# Fitting a helical minibinder to RecX

How does a small protein grip a surface where charged and greasy side chains lie side by side? Charged groups give up water reluctantly and need suitable partners in return, while nonpolar groups need a close fit. The target here, the regulatory protein RecX from Eubacteriales, poses this problem across a largely helical, acid-rich site.

The target sequence, possibly one domain of the protein: MDAALGYLGYRARTVREVERYLDEKQYGEYEIMQVIDRLAELGLVNDTAFAEEFVASRLRTKPVSRRHLREQLYAHELPREVIDEALSTITDETERANALEVAKKYAEQFASLPREEREQRVTKRVLARGFSYETVKNAMAELSLTASAEDGDAEETEIW

The starting binder, 89 residues long: DPESEEFVAVLRRLKRYLTRTVRQAMAELAKAPPGDSTPGVRYDRRQIRVARRRFERRIAEVARSDREGAPELLRELRAEYFELFGEPV

Structure prediction before any mutation:
């Protein structure tokens, strides 16, 4: 019990991360199960809560695609069912909205660039967030349509 | 013997968990394109590798045990291991 509490004191951990730590400390499976059950009872370990907060935190601060989130969750040794459940609330519509939000953010950051280079840089950055080519293409089309309706024929940066 | 009953119950619970994990990972790998090393493929291969090692370690633990019910549990674990991996331990 004390070894597990020390391990948890550094950051949130998954059940498997705690199990592996205790196994490395030579505890038997029965002892490990007792510790895990007690930690879960005390609310100190919870894979569902871990995955939900991980997803929420990433989407709040730096949106990425469902696929990218899944890949990040793989690294935490979570069961497949827990990963699938945590990602289940991200609809295709939410995915598209997140891609558009990222595209708008980068378009603002590259506002000083010529339109063609700006679009290339934004596209590259949104793809790097793990969104599919189709999703990025649609987000760029929505962004261009909005910009065209507001700005007319002039380039964003008119040199005189 | 309550302690031995709980030991057997814990190991049976682990057996079911590891079996499900291996079967899910194998099913996902069967769907995967013939790519070299996507994160999903690496995850599923690791799941199988880790589960196989855990099976082997637990079989060794039970084989050393003199607890009531351990011989039958050992047979169950060895049978499931063979069912999953096609090899005896």
């Amino acid at each position: 019990m004390d070894a597990a509490l020390g391990y948890l004191g550094y950051r949130a951990r998954t059940v498997r991360e705690v199990e592996r730590y205790l196994d490395e400390k030579q505890y038997g499976e029965y002892e490990i199960m007792q510790v895990i059950d007690r930690l879960a009872e005390l609310g100190l370990v919870n894979d569902t809560a871990f995955a939900e907060e991980f997803v929420a935190s990433r989407l709040r601060t730096k949106p990425v695609s469902r696929r990218h989130l899944r890949e990040q969750l793989y690294a935490h040794e979570l069961p497949r069912e827990v990963i699938d459940e945590a990602l289940s609330t991200i609809t295709d519509e939410t995915e598209r909205a997140n891609a558009l939000e990222v595209a708008k953010k980068y378009a603002e950051q590259f506002a000083s660039l010529p339109r063609e280079e700006r679009e290339q840089r934004v596209t590259k950055r949104v793809l790097a967030r793990g969104f599919s080519y189709e999703t990025v293409k649609n987000a760029m089309a929505e962004l261009s349509l909005t910009a065209s309706a507001e700005d007319g024929d002039a380039e964003e940066t008119e040199i005189w | 013997d309550p302690e031995s009953e709980e030991f057997v119950a814990v190991l049976r619970r682990l057996k079911r968990y590891l079996t499900r994990t291996v079967r899910q990972a194998m099913a996902e790998l069967a769907k995967a394109p013939p790519g070299d090393s996507t994160p999903g493929v690496r995850y599923d291969r690791r799941q199988i590798r880790v589960a196989r090692r855990r099976f082997e370690r637990r079989i060794a633990e039970v084989a050393r045990s003199d607890r009531e019910g351990a011989p039958e549990l050992l047979r169950e674990l060895r049978a499931e291991y063979f069912e999953l991996f096609g090899e005896p331990v």

All structures and outcomes described here are computed, and none has been measured. Each step applies a pair of binder mutations to the best design so far and compares the result with it.

## Step 1: L14W and Y43L

What happens when one leucine becomes aromatic and a tyrosine becomes leucine? Predicted affinity falls sharply. Leu14, in the binder's first helix, rests against the target's Glu29. Tyr43, in the second, lies against RecX's Tyr74 and Ile83 and hydrogen-bonds to the backbone of Leu78 and Arg80. Leucine cannot make those bonds, and tryptophan may crowd its neighbors. The variant has no reliable binding position, so the starting design stays.

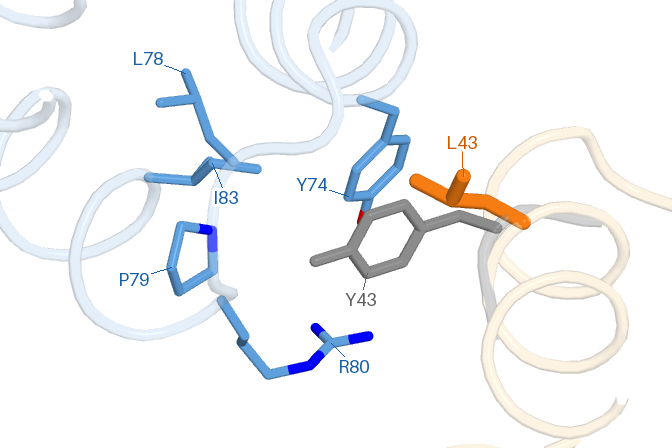
Y43L overlaid on the earlier pose near RecX's Tyr74, Leu78, Arg80 and Ile83, with the old side chain gray, the new one orange and target residues blue. In every panel, a dashed line is a polar contact in that particular model; the description keeps to bonds found in a majority of the models.

## Step 2: Y17L and E28Y

Can the first helix give up a ring in one place and gain one in another? The pair is expected to hurt badly. The binder's Tyr17 only grazes the target's Pro79, while its Glu28 lies against the target's Arg80. Losing an acid beside that arginine could matter, but the variant cannot be placed with confidence, leaving the cause open.

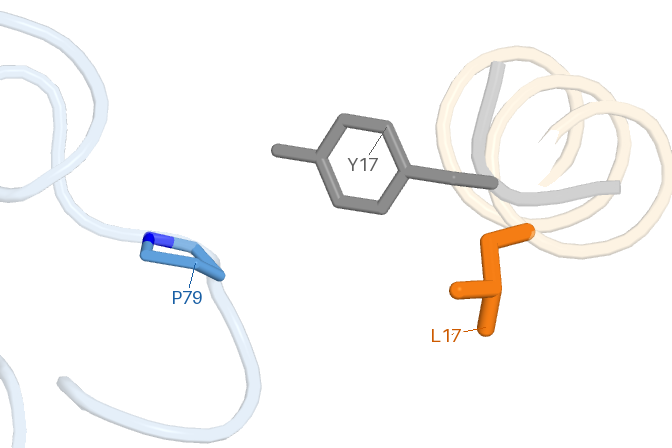
Y17L overlaid on the earlier pose beside RecX's Pro79.

## Step 3: V10A and D44K

How does the binder take a trimmed valine and a reversed charge? Predicted affinity drops steeply, and no dependable pose remains. Binder Val10 sits against the target's Tyr30 and Met33, which alanine would cover less well. In the second helix, Asp44 forms a salt bridge with the target's Arg80, which lysine would probably repel.

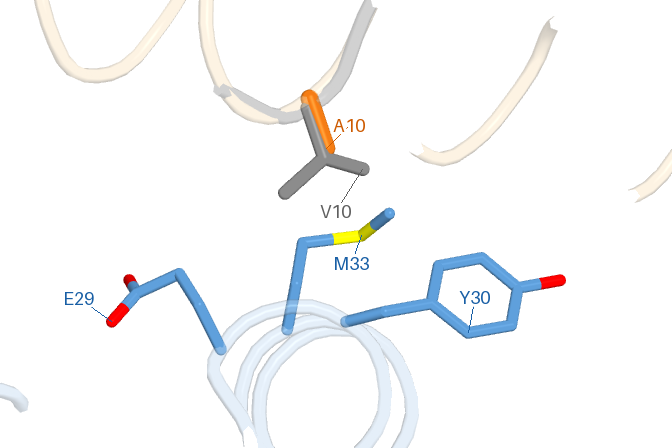
V10A overlaid on the earlier pose near RecX's Glu29, Tyr30 and Met33.

## Step 4: Q24R and R46V

Can an arginine be added to the first helix and another taken from the second? This is expected to hurt a great deal. Binder Gln24 hydrogen-bonds to RecX's Glu81, and binder Arg46 pairs with RecX's Glu77. A new arginine might suit Glu81, but valine cannot replace the salt bridge. The variant's position is too uncertain to check either idea.

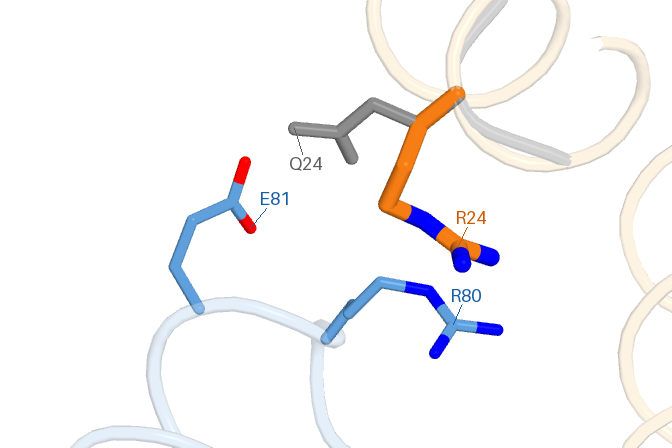
Q24R overlaid on the earlier pose beside RecX's Arg80 and Glu81.

## Step 5: E28D and R57Y

What about a shorter acid, together with tyrosine for arginine? Predicted affinity falls a long way, and the docking becomes unreliable. Aspartate keeps the charge of binder Glu28 but may not reach the target's Arg80 as well. Tyrosine removes the charge that lets Arg57, in the second helix, pair with the target's Asp23.

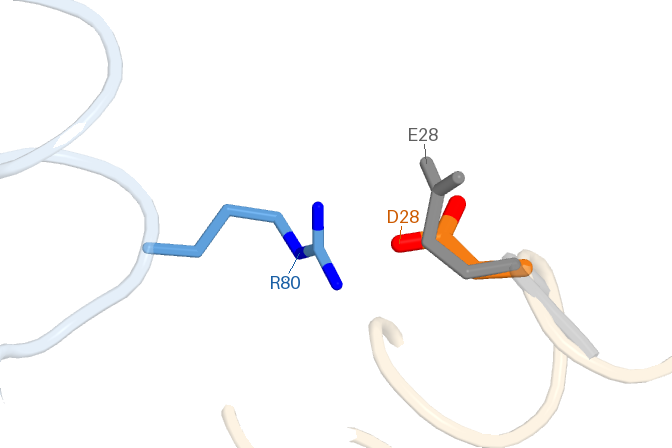
E28D overlaid on the earlier pose beside RecX's Arg80.

## Step 6: E6F and E61K

Does an acidic target prefer a binder with fewer glutamates? Here the change is expected to hurt severely. Binder Glu6, early in the first helix, touches and hydrogen-bonds to RecX's Tyr30; phenylalanine would forfeit that bond. Glu61, in the second helix, only brushes the target's Gly28 and Glu29. With no trustworthy pose, neither mutation can be singled out.

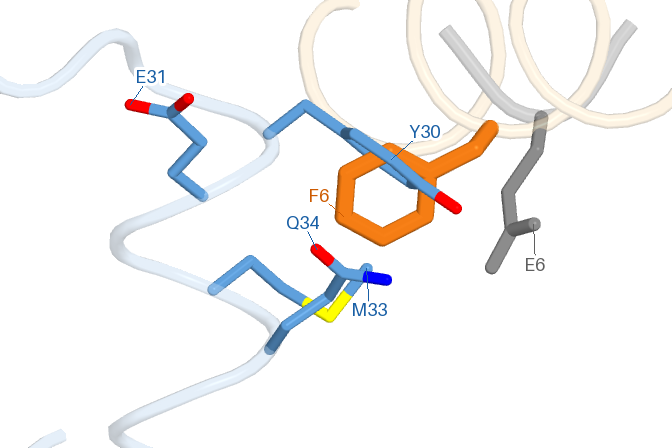
E6F overlaid on the earlier pose near RecX's Tyr30, Met33 and Gln34.

## Step 7: E28G and E61V

Can glycine and valine stand in for glutamates? Again predicted affinity plunges, and the binder finds no settled position. Glycine removes the side chain that meets the target's Arg80, and both replacements tend to favor helices less than glutamate does. The faint contacts of binder Glu61 explain little.

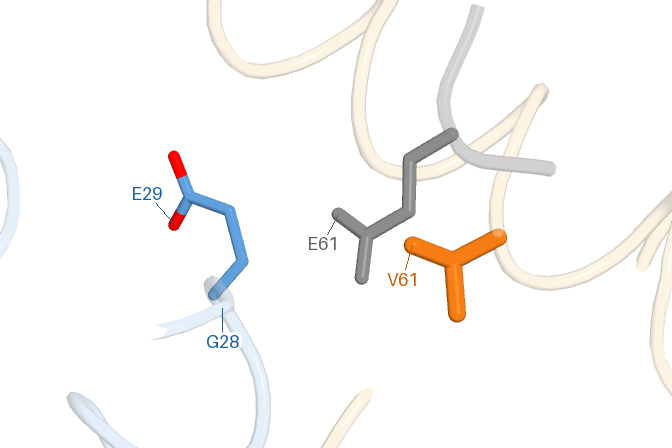
E61V beside RecX's Gly28 and Glu29.

## Step 8: R57L and R58E

What if neighboring arginines become neutral and acidic? A large fall in predicted affinity follows, with no convincing pose. Binder Arg57 and Arg58 form salt bridges with the target's Asp23 and Glu29, respectively. The mutations remove these partners and bring an acid toward an already acidic patch, a likely source of repulsion.

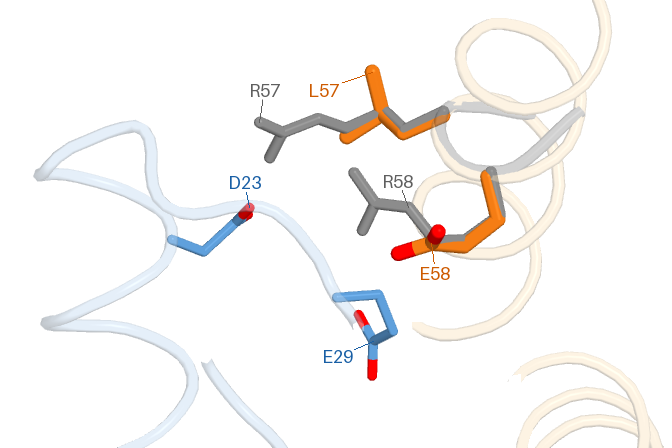
R58E and R57L overlaid on the earlier pose near RecX's Asp23 and Glu29.

## Step 9: Y17F and E28K

Does the binder tolerate losing a hydroxyl and flipping a charge? The pair is expected to hurt greatly, and the binding position is unresolved. Phenylalanine keeps the ring that skims RecX's Pro79, whereas lysine would put a positive charge by RecX's Arg80. Chemistry makes E28K the stronger suspect, though it is not tested alone. The starting design is still the best so far.

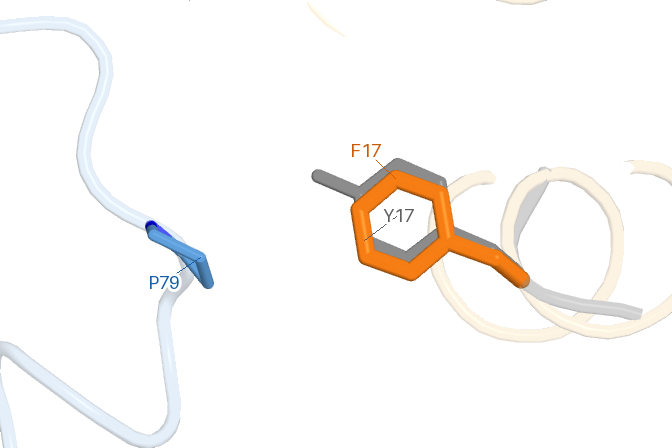
Y17F overlaid on the earlier pose beside RecX's Pro79.

## Step 10: Q47M and R53H

What do methionine and histidine bring to the second helix? Predicted affinity rises. Neither original residue has a steady target contact; now Met47 brushes RecX's Glu77 and Leu78, and His53 brushes its Asp23.

More changes nearby. Binder Val50 settles against the target's Arg16, and binder Arg57 and Glu61 hydrogen-bond to the target backbone at Tyr27 and Tyr30, respectively. Binder Arg58 loses its salt bridge to RecX's Glu29. The gain may therefore come from a reseating of the helix. Both mutations are carried forward in the new best design so far.

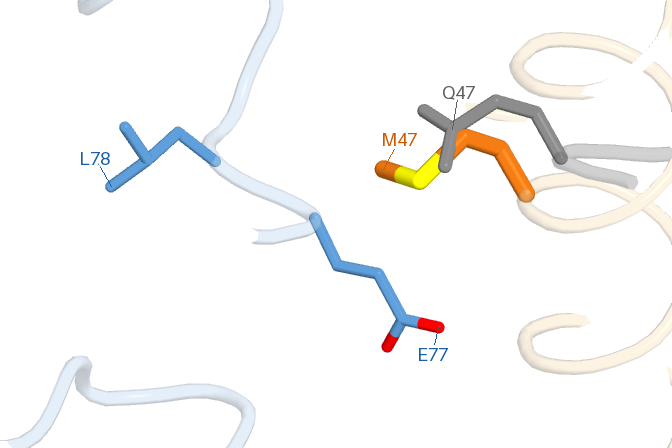
Q47M beside RecX's Glu77 and Leu78.

## Step 11: V10T and Q24S

Do small hydroxyl-bearing side chains suit the first helix? They are expected to hurt. Binder Thr10 still meets the target's Tyr30 and Met33, but brings a polar group to a greasy patch. Gln24, by now only lightly touching RecX's Arg80 and Glu81, loses Glu81 on becoming serine. Binder Val50 also leaves the target's Arg16. Any of these could contribute, and the pair is dropped.

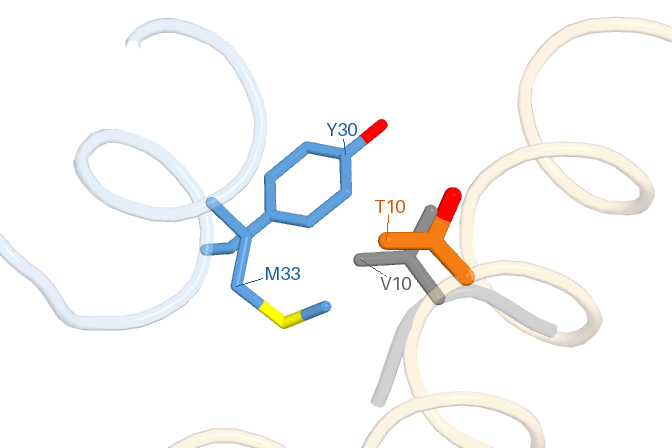
V10T beside RecX's Tyr30 and Met33.

## Step 12: Y17E and R57K

How does an acid in place of tyrosine fare alongside lysine for arginine? Predicted affinity falls drastically, and the pose becomes uncertain. Lysine retains the charge with which binder Arg57 engages the target's Asp23. Glutamate replaces a ring that makes only glancing contact with the target's Pro79. These contacts do not explain so large a loss.

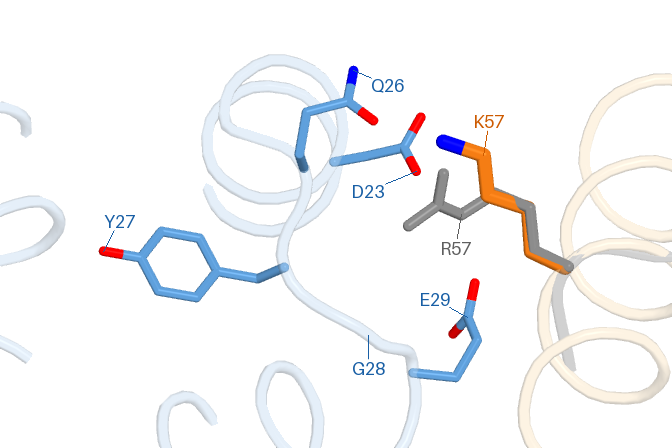
R57K overlaid on the earlier pose near RecX's Asp23, Tyr27 and Glu29.

## Step 13: E6P and R57K

What does the same lysine do when paired with a proline? Predicted affinity holds about level, so neither mutation is kept. Binder Pro6 gives up what had become faint contact with RecX's Tyr30 and Gln34. Lys57 preserves the salt bridge to the target's Asp23 and the bond to its Tyr27 backbone, and also rests on its Gly28 and Glu29. Since lysine is tolerated here, suspicion for step 12 shifts to Y17E, perhaps through an effect on the binder's own fold.

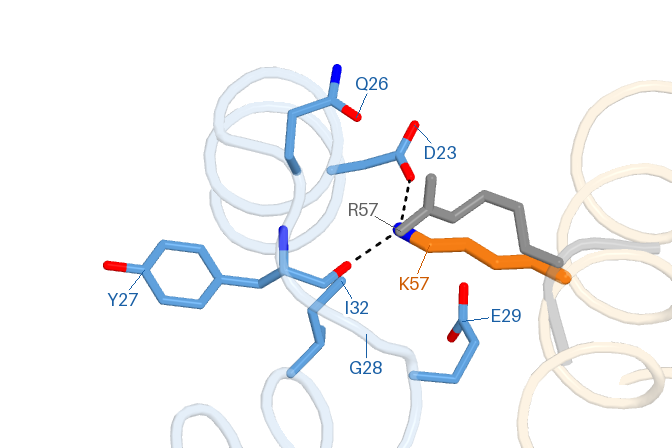
R57K near RecX's Asp23, Tyr27, Gly28 and Glu29.

## Step 14: E6M and Y43V

Will nonpolar replacements serve in both helices? They are expected to hurt heavily, leaving no credible pose. Binder position 6 has just accepted proline, which points toward Y43V. Valine has neither the ring that covers the target's Tyr74 and Ile83 nor the hydroxyl that reaches the neighboring loop's backbone.

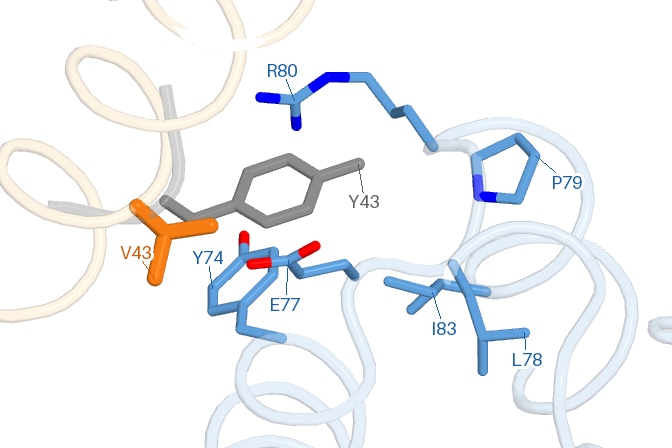
Y43V overlaid on the earlier pose near RecX's Tyr74, Leu78, Arg80 and Ile83.

## Step 15: Q24N and E28D

Does shortening each side chain by one carbon matter? Predicted affinity tumbles, and the binder can no longer be placed reliably. Binder Gln24 skims the target's Arg80 and Glu81, while binder Glu28 leans on that arginine. The amide and acid are both preserved, so reach or helix stability may be the issue.

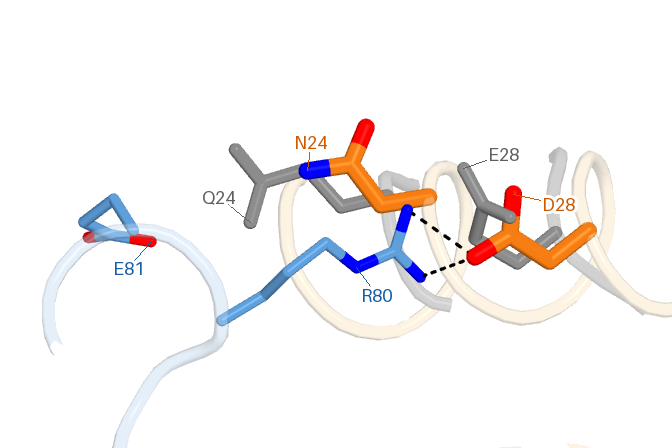
E28D and Q24N beside RecX's Arg80 and Glu81.

## Step 16: R57K and R58A

What if the adjacent arginines become lysine and alanine? The pair is expected to help greatly. Binder Lys57 now bridges both Asp23 and Glu29 of the target, keeps the bond to its Tyr27 backbone and lies along its Gly28 and Glu29. Ala58 nestles against that same glutamate, which Arg58 had come to touch only lightly. Binder Arg13 also gains contact with RecX's Met33.

R57K brought no net gain with E6P, so alanine plausibly makes room for lysine to reach Glu29, although R58A is never tested alone. Both mutations are carried forward.

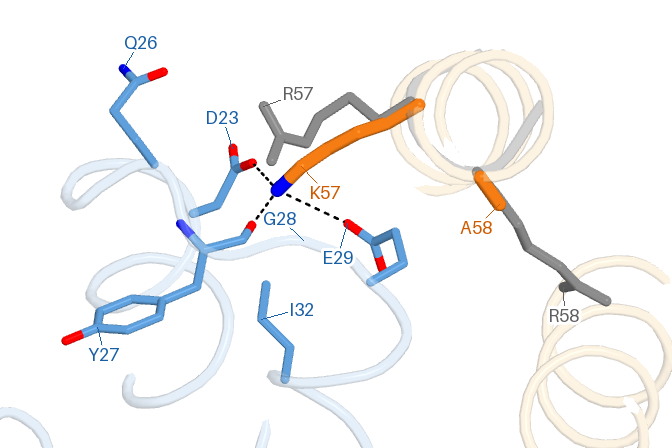
R57K and R58A near RecX's Asp23, Tyr27, Gly28 and Glu29.

## Step 17: F7G and Y43N

Can the binder spare an aromatic ring from each helix? Predicted affinity falls. Binder Phe7 lies against the target's Tyr30, which glycine scarcely reaches. Asn43 still meets RecX's Tyr74 but loses Ile83 and the backbone bonds to Leu78 and Arg80. A new contact between binder Glu61 and target Glu29 apparently does not compensate, and the pair is dropped.

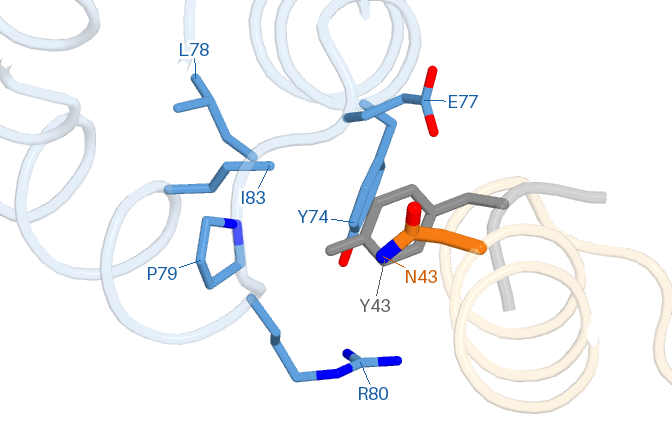
Y43N near RecX's Tyr74, Leu78, Arg80 and Ile83.

## What RecX asks of a binder

The best design overall comes from step 16 and carries Q47M, R53H, R57K and R58A. Its modelled interface is confident, and its predicted affinity is far above that of the start.

Its sequence: DPESEEFVAVLRRLKRYLTRTVRQAMAELAKAPPGDSTPGVRYDRRMIRVARHRFEKAIAEVARSDREGAPELLRELRAEYFELFGEPV

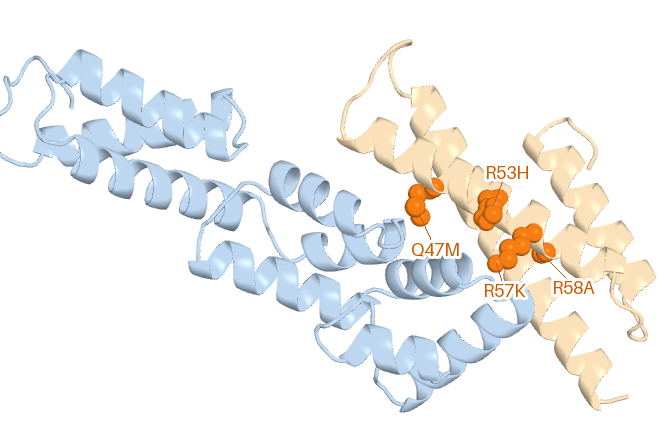
The final complex, with RecX pale blue, the binder pale orange and side chains that differ from the start as orange spheres.

The predictions favor nonpolar cover for the target's Tyr30 and Met33, supplied by the first helix through Phe7, Val10, Leu11 and Leu14. They also favor Tyr43, whose ring meets RecX's Tyr74 and Ile83 while its hydroxyl bonds to the loop backbone.

Charges are best matched locally. Binder Arg13 faces RecX's Asp37, Arg46 faces Glu77, Arg54 faces Glu19 and Glu29, and Lys57 faces Asp23 and Glu29. The target's Arg80 instead takes the binder's acids, Glu28 and Asp44. Among the remaining binder positions, the favored design has Met47, a small Ala58, and hydrogen bonds from Gln24, His53 and Glu61 to RecX's Glu81, Asp23 and the Glu29–Tyr30 backbone, respectively.

The predictions argue against shrinking the nonpolar anchors, placing like charges opposite each other, or stripping the positive charge from binder position 57. Every variant that alters binder Tyr17, Gln24 or Glu28 also fares worse, so even light contacts deserve caution. Because the mutations come in pairs, these preferences remain inferences about any single position.